Biochemist: The target is the bacterial small ribosomal subunit protein bS6: MNECVKACPWEGVRTLAKRQYEAILILNPNVTEEELGTVQERVLNQIAVRGGEVSRVDTWGRRRMFYPIKHSRDGHYVICHFVADAPAIKLIENNWRITDGLLRHLVVRLGDA

The starting nanobody, numbered sequentially along its chain, is: QVQLVETGGGLVQPGGSLRLSCTASGFNIEYRGMNWVRQAPGKGLEWLSGISGLKGTTSYADSVKGRFTISRDNAKNTLYLQMNSLQPDDTAVYFCARSTSLLVTPDPRGFDYWGQGTQVTVSS

Predicted structure:
Amino acid sequence: MNECVKACPWEGVRTLAKRQYEAILILNPNVTEEELGTVQERVLNQIAVRGGEVSRVDTWGRRRMFYPIKHSRDGHYVICHFVADAPAIKLIENNWRITDGLLRHLVVRLGDA
Amino acid sequence: QVQLVETGGGLVQPGGSLRLSCTASGFNIEYRGMNWVRQAPGKGLEWLSGISGLKGTTSYADSVKGRFTISRDNAKNTLYLQMNSLQPDDTAVYFCARSTSLLVTPDPRGFDYWGQGTQVTVSS
């Protein structure tokens, strides 16, 4: 079985619309580089398990936040481009809200995939 | 459309080496766990090795540890399996398969896309 048929359309069933998104992910910068990598891996994994396809990840590093959280004025910025079904975005963001080490997320729709 | 295509199989003498390649399309291999699995004649699927997304942490089944090396080239979107010290018991069809997540679990039931497989035959 070389194809996923479970979520794919057949005749008479339409495909969920795939759309391209950009996520701005702001991680806690006051941790080790190893822990930053672990949190980043966990955050991106939440996209994959919801059927999203990550195409690009850019690490901008430590940047000043527009809206500081508590005493933290800086965040570790990761910019992620991915393709996903629109309903998956809410589920991904729900998981991100409860992810330790992720201070803030912002998802912007870029267009059709 | 996710597609995985294996190449590099063939006939080899005992003690010989082969390198298998798996070219991926439709997704970026860097952001998924990737795996090698084999099926010997008349046997079930045997997970051999995996490499995680992002960090590229490798893992191996005990049966191939020390003889096989998994690697990837993210720029070419290609997964590799270097197989050394091959023995007749290594004769099988070899598949590359993609994990549903960035992680590697050694359970083929958790792989969502598979290649067509490439035959490796080890005999005199």
């Amino acid at each position: 079985m070389n194809e996923c048929v479970k979520a794919c359309p057949w005749e008479g069933v339409r495909t969920l619309a795939k759309r391209q998104y950009e996520a701005i992910l702001i991680l806690n910068p006051n941790v080790t580089e190893e822990e930053l990598g672990t949190v980043q891996e966990r955050v991106l994994n939440q996209i994959a398990v919801r059927g999203g396809e990550v195409s690009r990840v850019d690490t901008w590093g430590r940047r000043r936040m527009f809206y500081p959280i508590k005493h933290s004025r800086d965040g570790h910025y990761v910019i992620c481009h991915f393709v996903a079904d629109a309903p998956a975005i809410k589920l991904i963001e729900n998981n991100w809200r409860i992810t330790d080490g992720l201070l803030r997320h912002l998802v912007v729709r870029l267009g059709d995939a | 459309q996710v597609q995985l295509v294996e190449t590099g199989g063939g006939l080899v003498q005992p003690g010989g080496s082969l390198r298998l390649s798996c070219t991926a399309s439709g997704f970026n291999i860097e952001y998924r766990g990737m795996n090698w699995v084999r099926q010997a004649p008349g046997k079930g699927l045997e997970w051999l090795s995996g490499i995680s997304g992002l960090k590229g942490t490798t893992s191996y089944a005990d049966s191939v540890k020390g003889r096989f090396t998994i690697s990837r080239d993210n720029a070419k979107n290609t997964l590799y399996l270097q197989m050394n010290s091959l023995q007749p018991d290594d004769t099988a069809v070899y598949f590359c398969a993609r994990s549903t997540s960035l992680l590697v679990t050694p359970d083929p039931r958790g792989f969502d896309y598979w290649g067509q497989g490439t035959q490796v035959t080890v005999s005199s």

All structures and binding outcomes here are computed, not measured.

The first trial makes Asn28→Ser and Arg32→Lys in the binder's CDR1. What happens?

Structural biologist: Predicted affinity falls sharply. Binder Arg32 originally rests against target Ala48, hydrogen-bonds to the Gly52 backbone and forms a salt bridge with Glu53, while binder Asn28 only grazes the target. The variant has no reliable pose. Lysine keeps the charge but may lack arginine's reach and hydrogen-bonding geometry, though either change could be responsible.

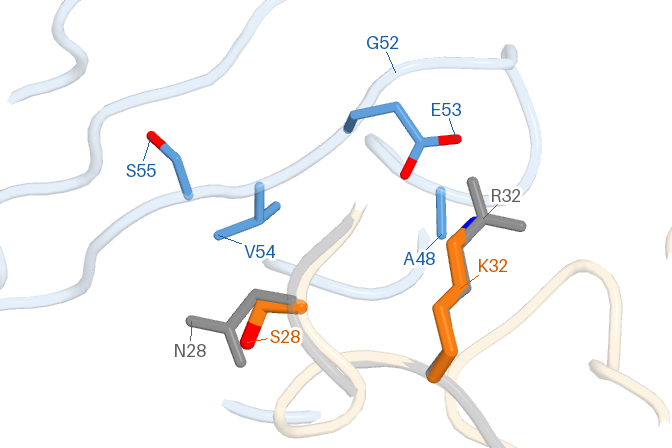
Arg32→Lys and Asn28→Ser overlaid on the earlier pose, with old side chains gray, new ones orange, and target residues, including Ala48, Gly52 and Glu53, blue. The close-ups each come from a single predicted structure, whose polar contacts are dashed; the text follows the consensus of the predictions, so the two can differ.

Biochemist: What about Arg109→Ser and Gly110→Glu in CDR3?

Structural biologist: The pair is predicted to boost binding, and this becomes the working design. Neither position holds a lasting contact with the target before or after, so contacts don't explain the gain.

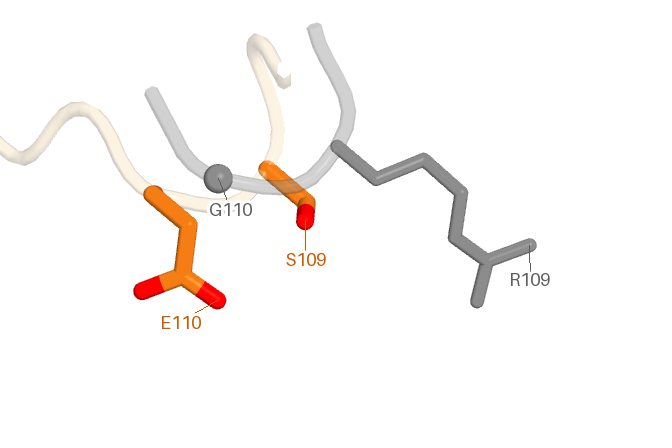
Arg109→Ser and Gly110→Glu, with no target residue near enough to draw.

Biochemist: How does Arg32→Tyr fare alone?

Structural biologist: It ranks far lower than the working design, and no convincing complex emerges. Tyrosine is large and can hydrogen-bond, but it is neutral and cannot replace the salt bridge to target Glu53, which is probably part of the loss.

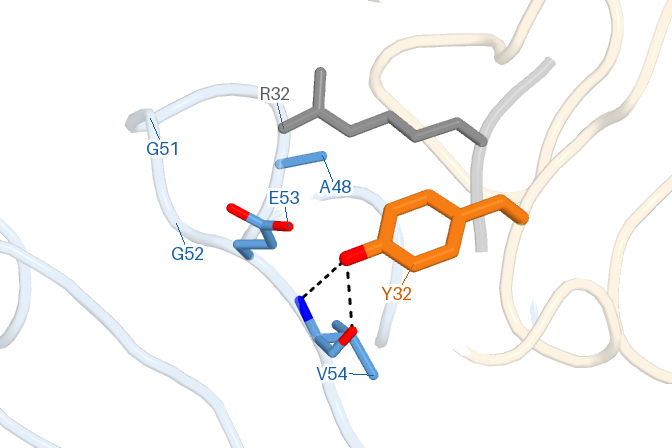
Arg32→Tyr beside target Ala48, Gly52 and Glu53.

Biochemist: And Tyr31→Lys in CDR1 with Asp112→Pro in CDR3?

Structural biologist: That is computed to be strongly unfavorable. Binder Tyr31 lies along the target strand from Val54 to Val57 and hydrogen-bonds to the Val57 backbone, whereas binder Asp112 has no persistent contact. The variant cannot be placed reliably. Lysine may be a poor substitute for a flat ring, or proline may distort CDR3.

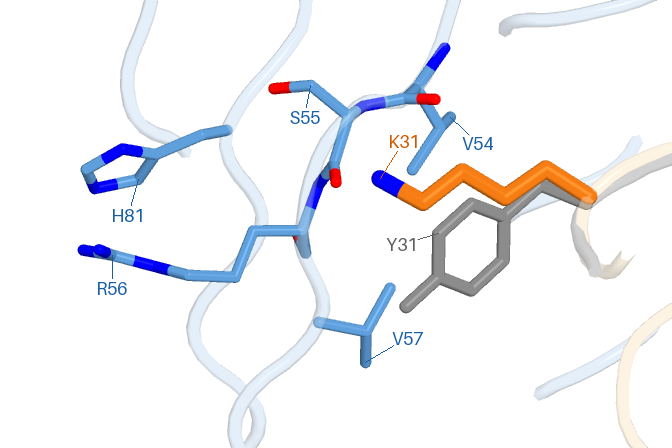
Tyr31→Lys overlaid on the earlier pose, near target Val54 through Val57 and His81.

Biochemist: What does Arg98→Lys do in CDR3?

Structural biologist: Predicted affinity falls steeply, leaving no dependable pose. Binder Arg98 supplies another salt bridge to target Glu53. Since lysine is also positive, charge alone seems insufficient: the length of arginine, or its flat, hydrogen-bonding guanidinium group, probably matters.

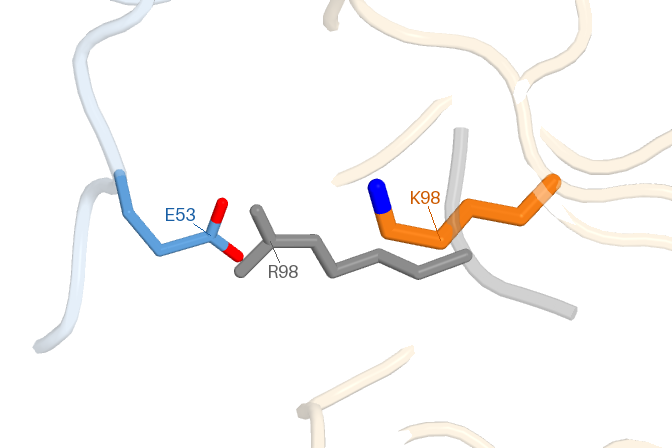
Arg98→Lys next to target Glu53.

Biochemist: Further along that loop, what comes of Leu102→Tyr?

Structural biologist: It is predicted to diminish binding greatly. Binder Leu102 nestles against Leu44 and Asn45 on the target helix, and its backbone hydrogen-bonds to that asparagine. With tyrosine, the binding mode is uncertain. The larger, rigid ring may not fit while the backbone stays close enough for that bond.

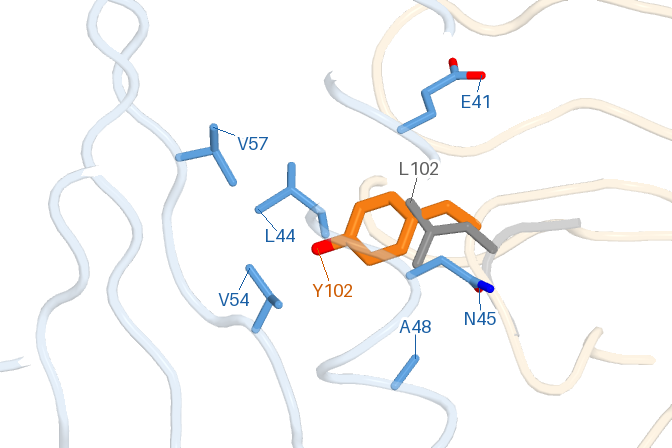
Leu102→Tyr among target Glu41, Leu44, Asn45 and Ala48.

Biochemist: Suppose Arg32→Leu and Arg98→Lys come together?

Structural biologist: The variant ranks far lower, without a trustworthy pose. Both binder arginines that pair with target Glu53 are gone, and leucine's side chain offers neither charge nor hydrogen bonds. Arg98→Lys is already costly alone, so leucine's share is unclear.

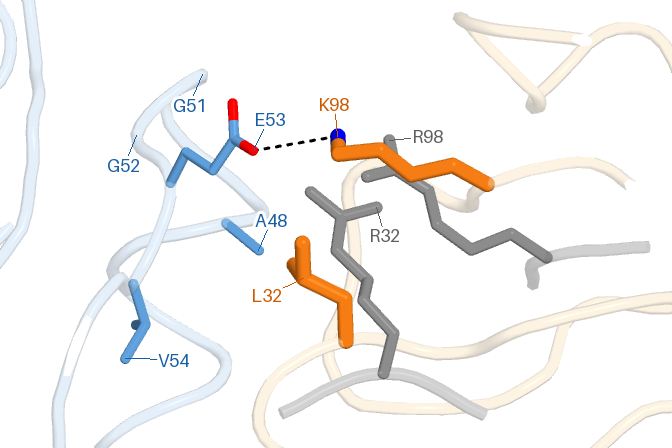
Arg32→Leu and Arg98→Lys near target Ala48, Gly52 and Glu53.

Biochemist: In CDR2, what is the effect of Leu54→Tyr?

Structural biologist: Predicted affinity rises substantially, and the change joins the working design. The leucine sits against target Glu41 and Leu44. Tyrosine keeps the Leu44 contact, leans on target Gln40 and hydrogen-bonds to it. A ring with a polar tip plausibly suits this partly greasy, partly polar stretch of helix. The gain comes despite binder Tyr31 losing contact with target Arg56.

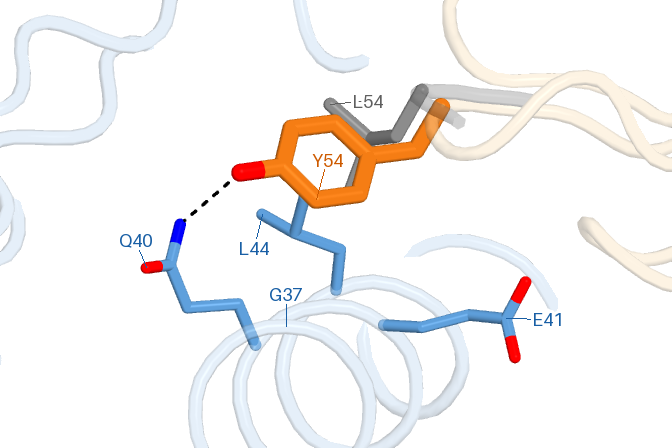
Leu54→Tyr beside target Gly37, Gln40, Glu41 and Leu44.

Biochemist: How about Tyr31→Ile with Arg32→Ser?

Structural biologist: Together they are computed to be highly unfavorable. In the working design, Tyr31 covers target Val54 and Val57, while binder Arg32 bonds to the backbones of target Ala48 and Gly52 and pairs with Glu53. The variant has no credible placement. Serine is probably too short to span those partners, and isoleucine may add to the loss.

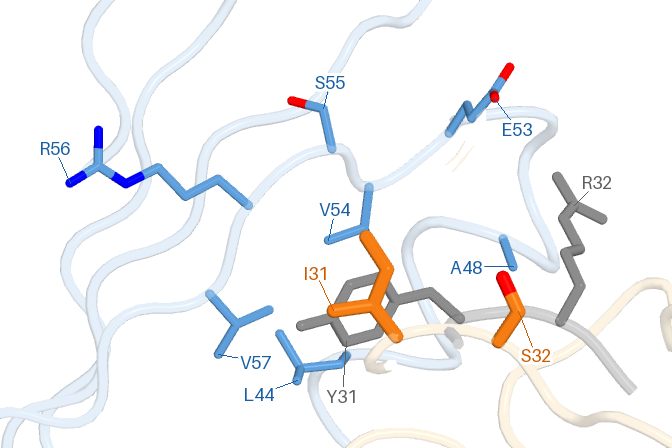
Tyr31→Ile and Arg32→Ser with target Ala48, Glu53, Val54 and Val57.

Biochemist: What follows from Gly53→Phe in CDR2 and Leu103→Ile in CDR3?

Structural biologist: Predicted affinity falls a long way. Binder Gly53 only skims target Glu41, as binder Leu103 does target Glu41 and Asn45, and no clear pose survives their replacement. Such light contacts explain little. A ring in place of glycine might crowd or reshape CDR2, but the trial doesn't isolate that.

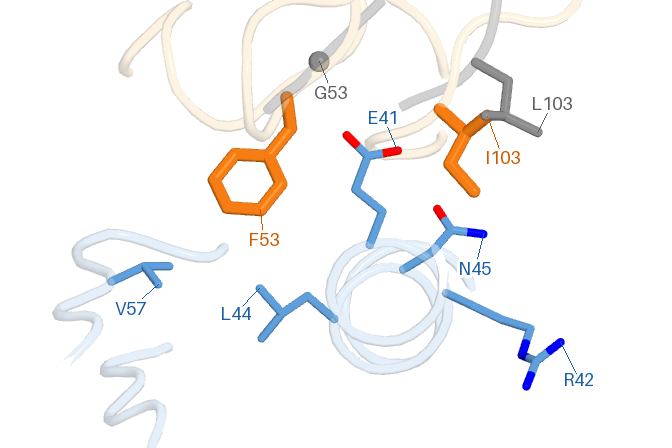
Gly53→Phe and Leu103→Ile near target Glu41, Arg42, Leu44 and Asn45.

Biochemist: And Arg32→Tyr paired with Ser101→Thr in CDR3?

Structural biologist: This ranks much lower, with the complex unresolved. Binder Ser101 has only faint contact with target Asn45, Ala48 and Val49. Losing the bonds of binder Arg32 could account for the result, as Arg32→Tyr alone suggests, and threonine brings no rescue.

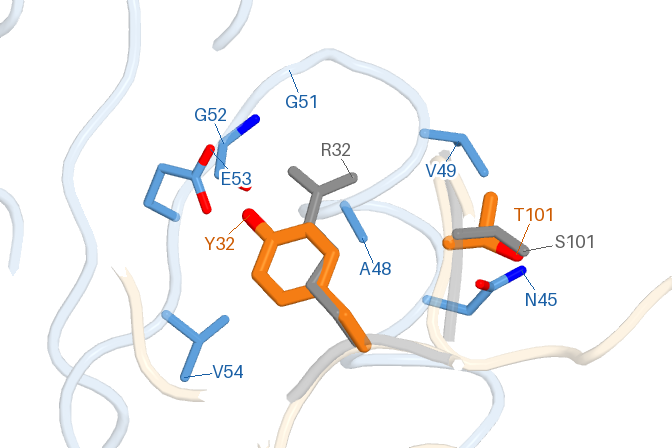
Arg32→Tyr and Ser101→Thr overlaid on the earlier pose, near target Asn45, Ala48, Val49 and Glu53.

Biochemist: What happens with Gly53→Lys and Tyr54→Phe?

Structural biologist: They are predicted to diminish binding severely, and the pose becomes unreliable. Phenylalanine lacks the hydroxyl with which binder Tyr54 can bond to target Gln40. Lysine might in principle pair with nearby target Glu41, but the loop may need glycine's small size or flexibility. Either change could be at fault.

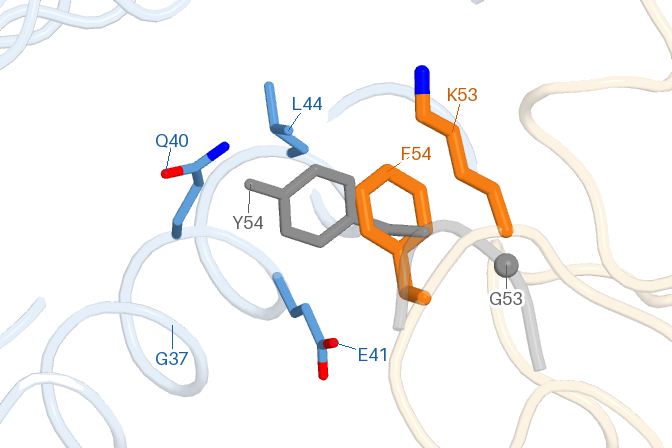
Tyr54→Phe and Gly53→Lys beside target Gly37, Gln40, Glu41 and Leu44.

Biochemist: How does Tyr54→Leu do alongside Thr100→Asn in CDR3?

Structural biologist: Predicted affinity falls markedly. Leucine returns to target Glu41 and Leu44, giving up the Gln40 hydrogen bond, and binder Arg32 loses its bond to the target Ala48 backbone. Binder position 100 just brushes target Ala48 and Val49 either way. Undoing the earlier tyrosine gain is the likelier cause.

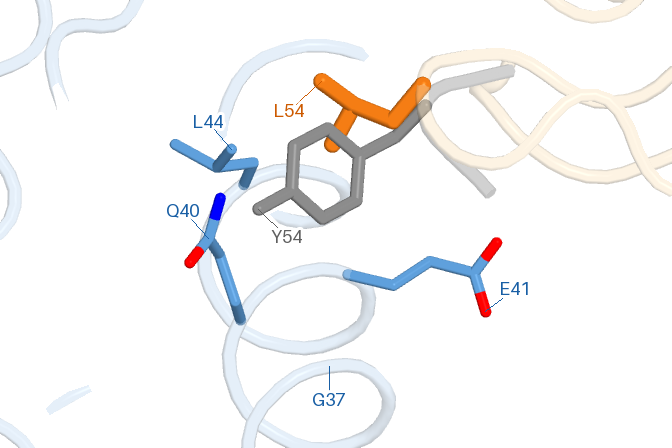
Tyr54→Leu near target Gly37, Gln40, Glu41 and Leu44.

Biochemist: What about Thr100→Met and Leu103→Gln?

Structural biologist: The combination is computed to be unfavorable. Methionine, like threonine, hardly reaches target Ala48 and Val49. Glutamine keeps a faint touch on target Asn45 but loses leucine's on Glu41. Less nonpolar cover for the helix may matter, though these small differences don't settle the cause.

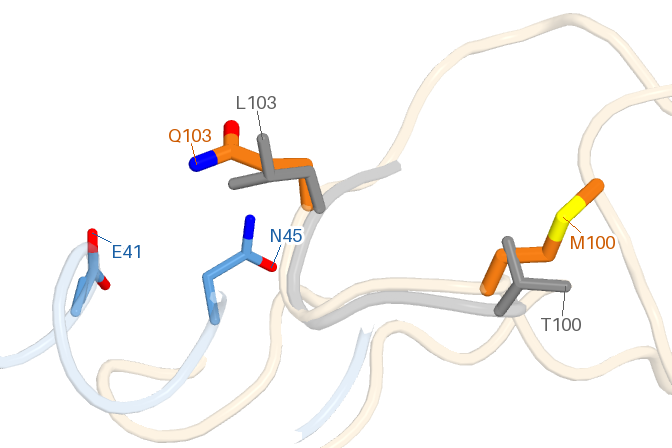
Thr100→Met and Leu103→Gln with target Glu41 and Asn45.

Biochemist: And at the same positions, Thr100→Asn and Leu103→Tyr?

Structural biologist: Predicted affinity rises, and both changes enter the working design. Binder Tyr103 lies against target Glu41 and Asn45, which leucine only grazed, and binder Lys55 gains contact with target Gly37. Binder Asn100 stays peripheral. The broad ring bridging adjacent helical turns is a plausible explanation, although neither change is tested alone.

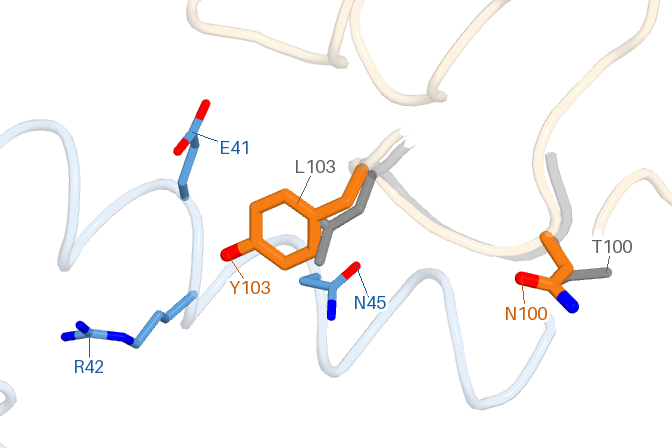
Leu103→Tyr and Thr100→Asn beside target Glu41, Arg42 and Asn45.

Biochemist: From there, what do Leu102→Tyr and Tyr103→Arg give?

Structural biologist: A design that ranks far lower and has no well-defined pose. Both binder residues covering target Glu41, Leu44 and Asn45 are replaced. Leu102→Tyr is damaging by itself earlier, so this says little about arginine, except that any attraction to target Glu41 fails to compensate.

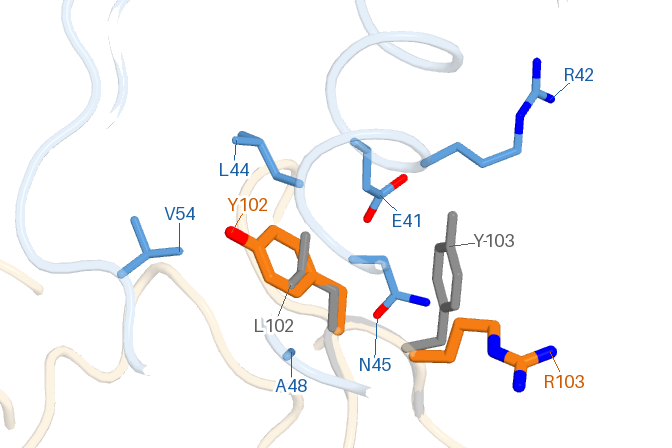
Leu102→Tyr and Tyr103→Arg among target Glu41, Arg42, Leu44 and Asn45.

Biochemist: What does Arg32→Asn do alone?

Structural biologist: It is predicted to diminish binding sharply. The short, neutral asparagine scarcely reaches target Glu53, and the salt bridge and the backbone bonds to target Ala48 and Gly52 disappear. The pose shifts, with binder Tyr31 regaining target Arg56 and binder Lys55 leaving target Gly37. This suggests that the arginine helps orient the whole nanobody.

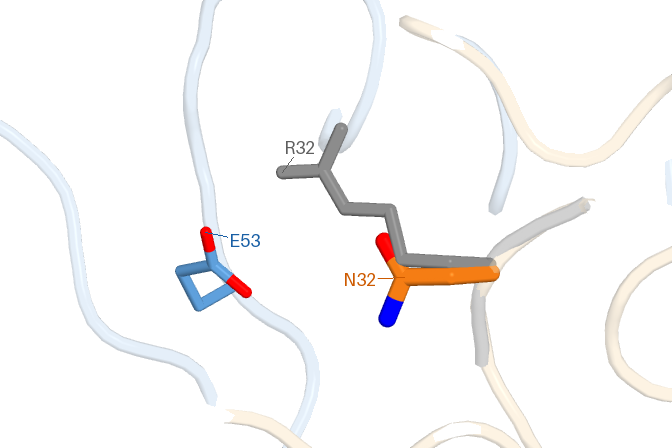
Arg32→Asn near target Glu53, with the old binder overlaid on the new pose.

Biochemist: How do Asn28→Glu and Tyr54→Leu fare?

Structural biologist: Predicted affinity is about unchanged, and the working design stays. Binder Asn28 hydrogen-bonds to the target Ser55 backbone here, whereas glutamate only skims target Val54 and Ser55. Leucine again trades target Gln40 for Glu41 while keeping Leu44. The contacts don't explain why these losses are tolerated. Binder Glu28 may compensate, or Tyr54 may matter less with Tyr103 present.

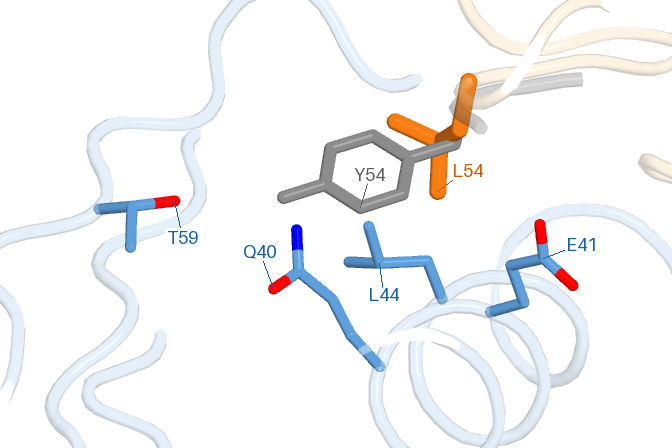
Tyr54→Leu beside target Gln40, Glu41, Leu44 and Thr59.

Biochemist: Which design is best overall?

Structural biologist: The one carrying Leu54→Tyr, Thr100→Asn, Leu103→Tyr, Arg109→Ser and Gly110→Glu. It ranks far higher than the start, and its interface is predicted with confidence: QVQLVETGGGLVQPGGSLRLSCTASGFNIEYRGMNWVRQAPGKGLEWLSGISGYKGTTSYADSVKGRFTISRDNAKNTLYLQMNSLQPDDTAVYFCARSNSLYVTPDPSEFDYWGQGTQVTVSS

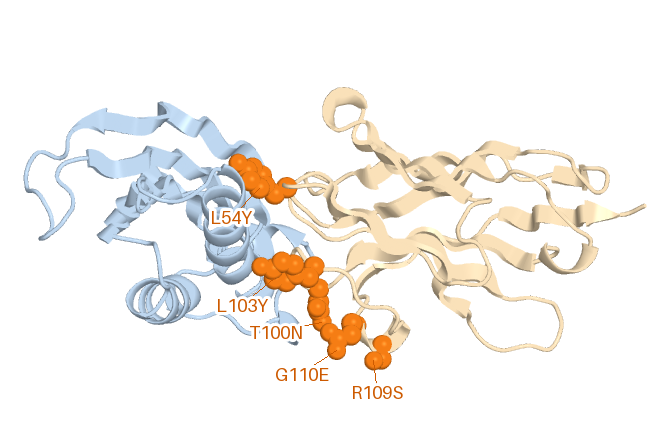
The whole final complex, with the target pale blue, the binder pale orange and side chains that differ from the start as orange spheres.

Biochemist: So what does this target want from a binder?

Structural biologist: The predictions favor a binder that grips both the helix and the neighboring strand. Arginines at binder positions 32 and 98 converge on target Glu53, with the former also bonding to the target backbone at Ala48 and Gly52. Binder Tyr31 covers the strand and bonds to its backbone, as does Asn28 through a hydrogen bond, though neither is changed in isolation.

Along the helix, they favor leucine at binder position 102, against target Leu44 and Asn45, and tyrosines at binder positions 54 and 103. The first tyrosine reaches target Gln40, with a benefit that appears to depend on context. The second covers target Glu41 and Asn45 and is favored together with binder Asn100. Binder Ser109 and Glu110 help as a pair without lasting contacts.

The predictions argue against replacing either arginine, even with lysine, and against tyrosine at binder position 102. More tentatively, since the evidence comes from paired changes, they also disfavor removing the ring of binder Tyr31 or putting a large side chain in place of binder Gly53.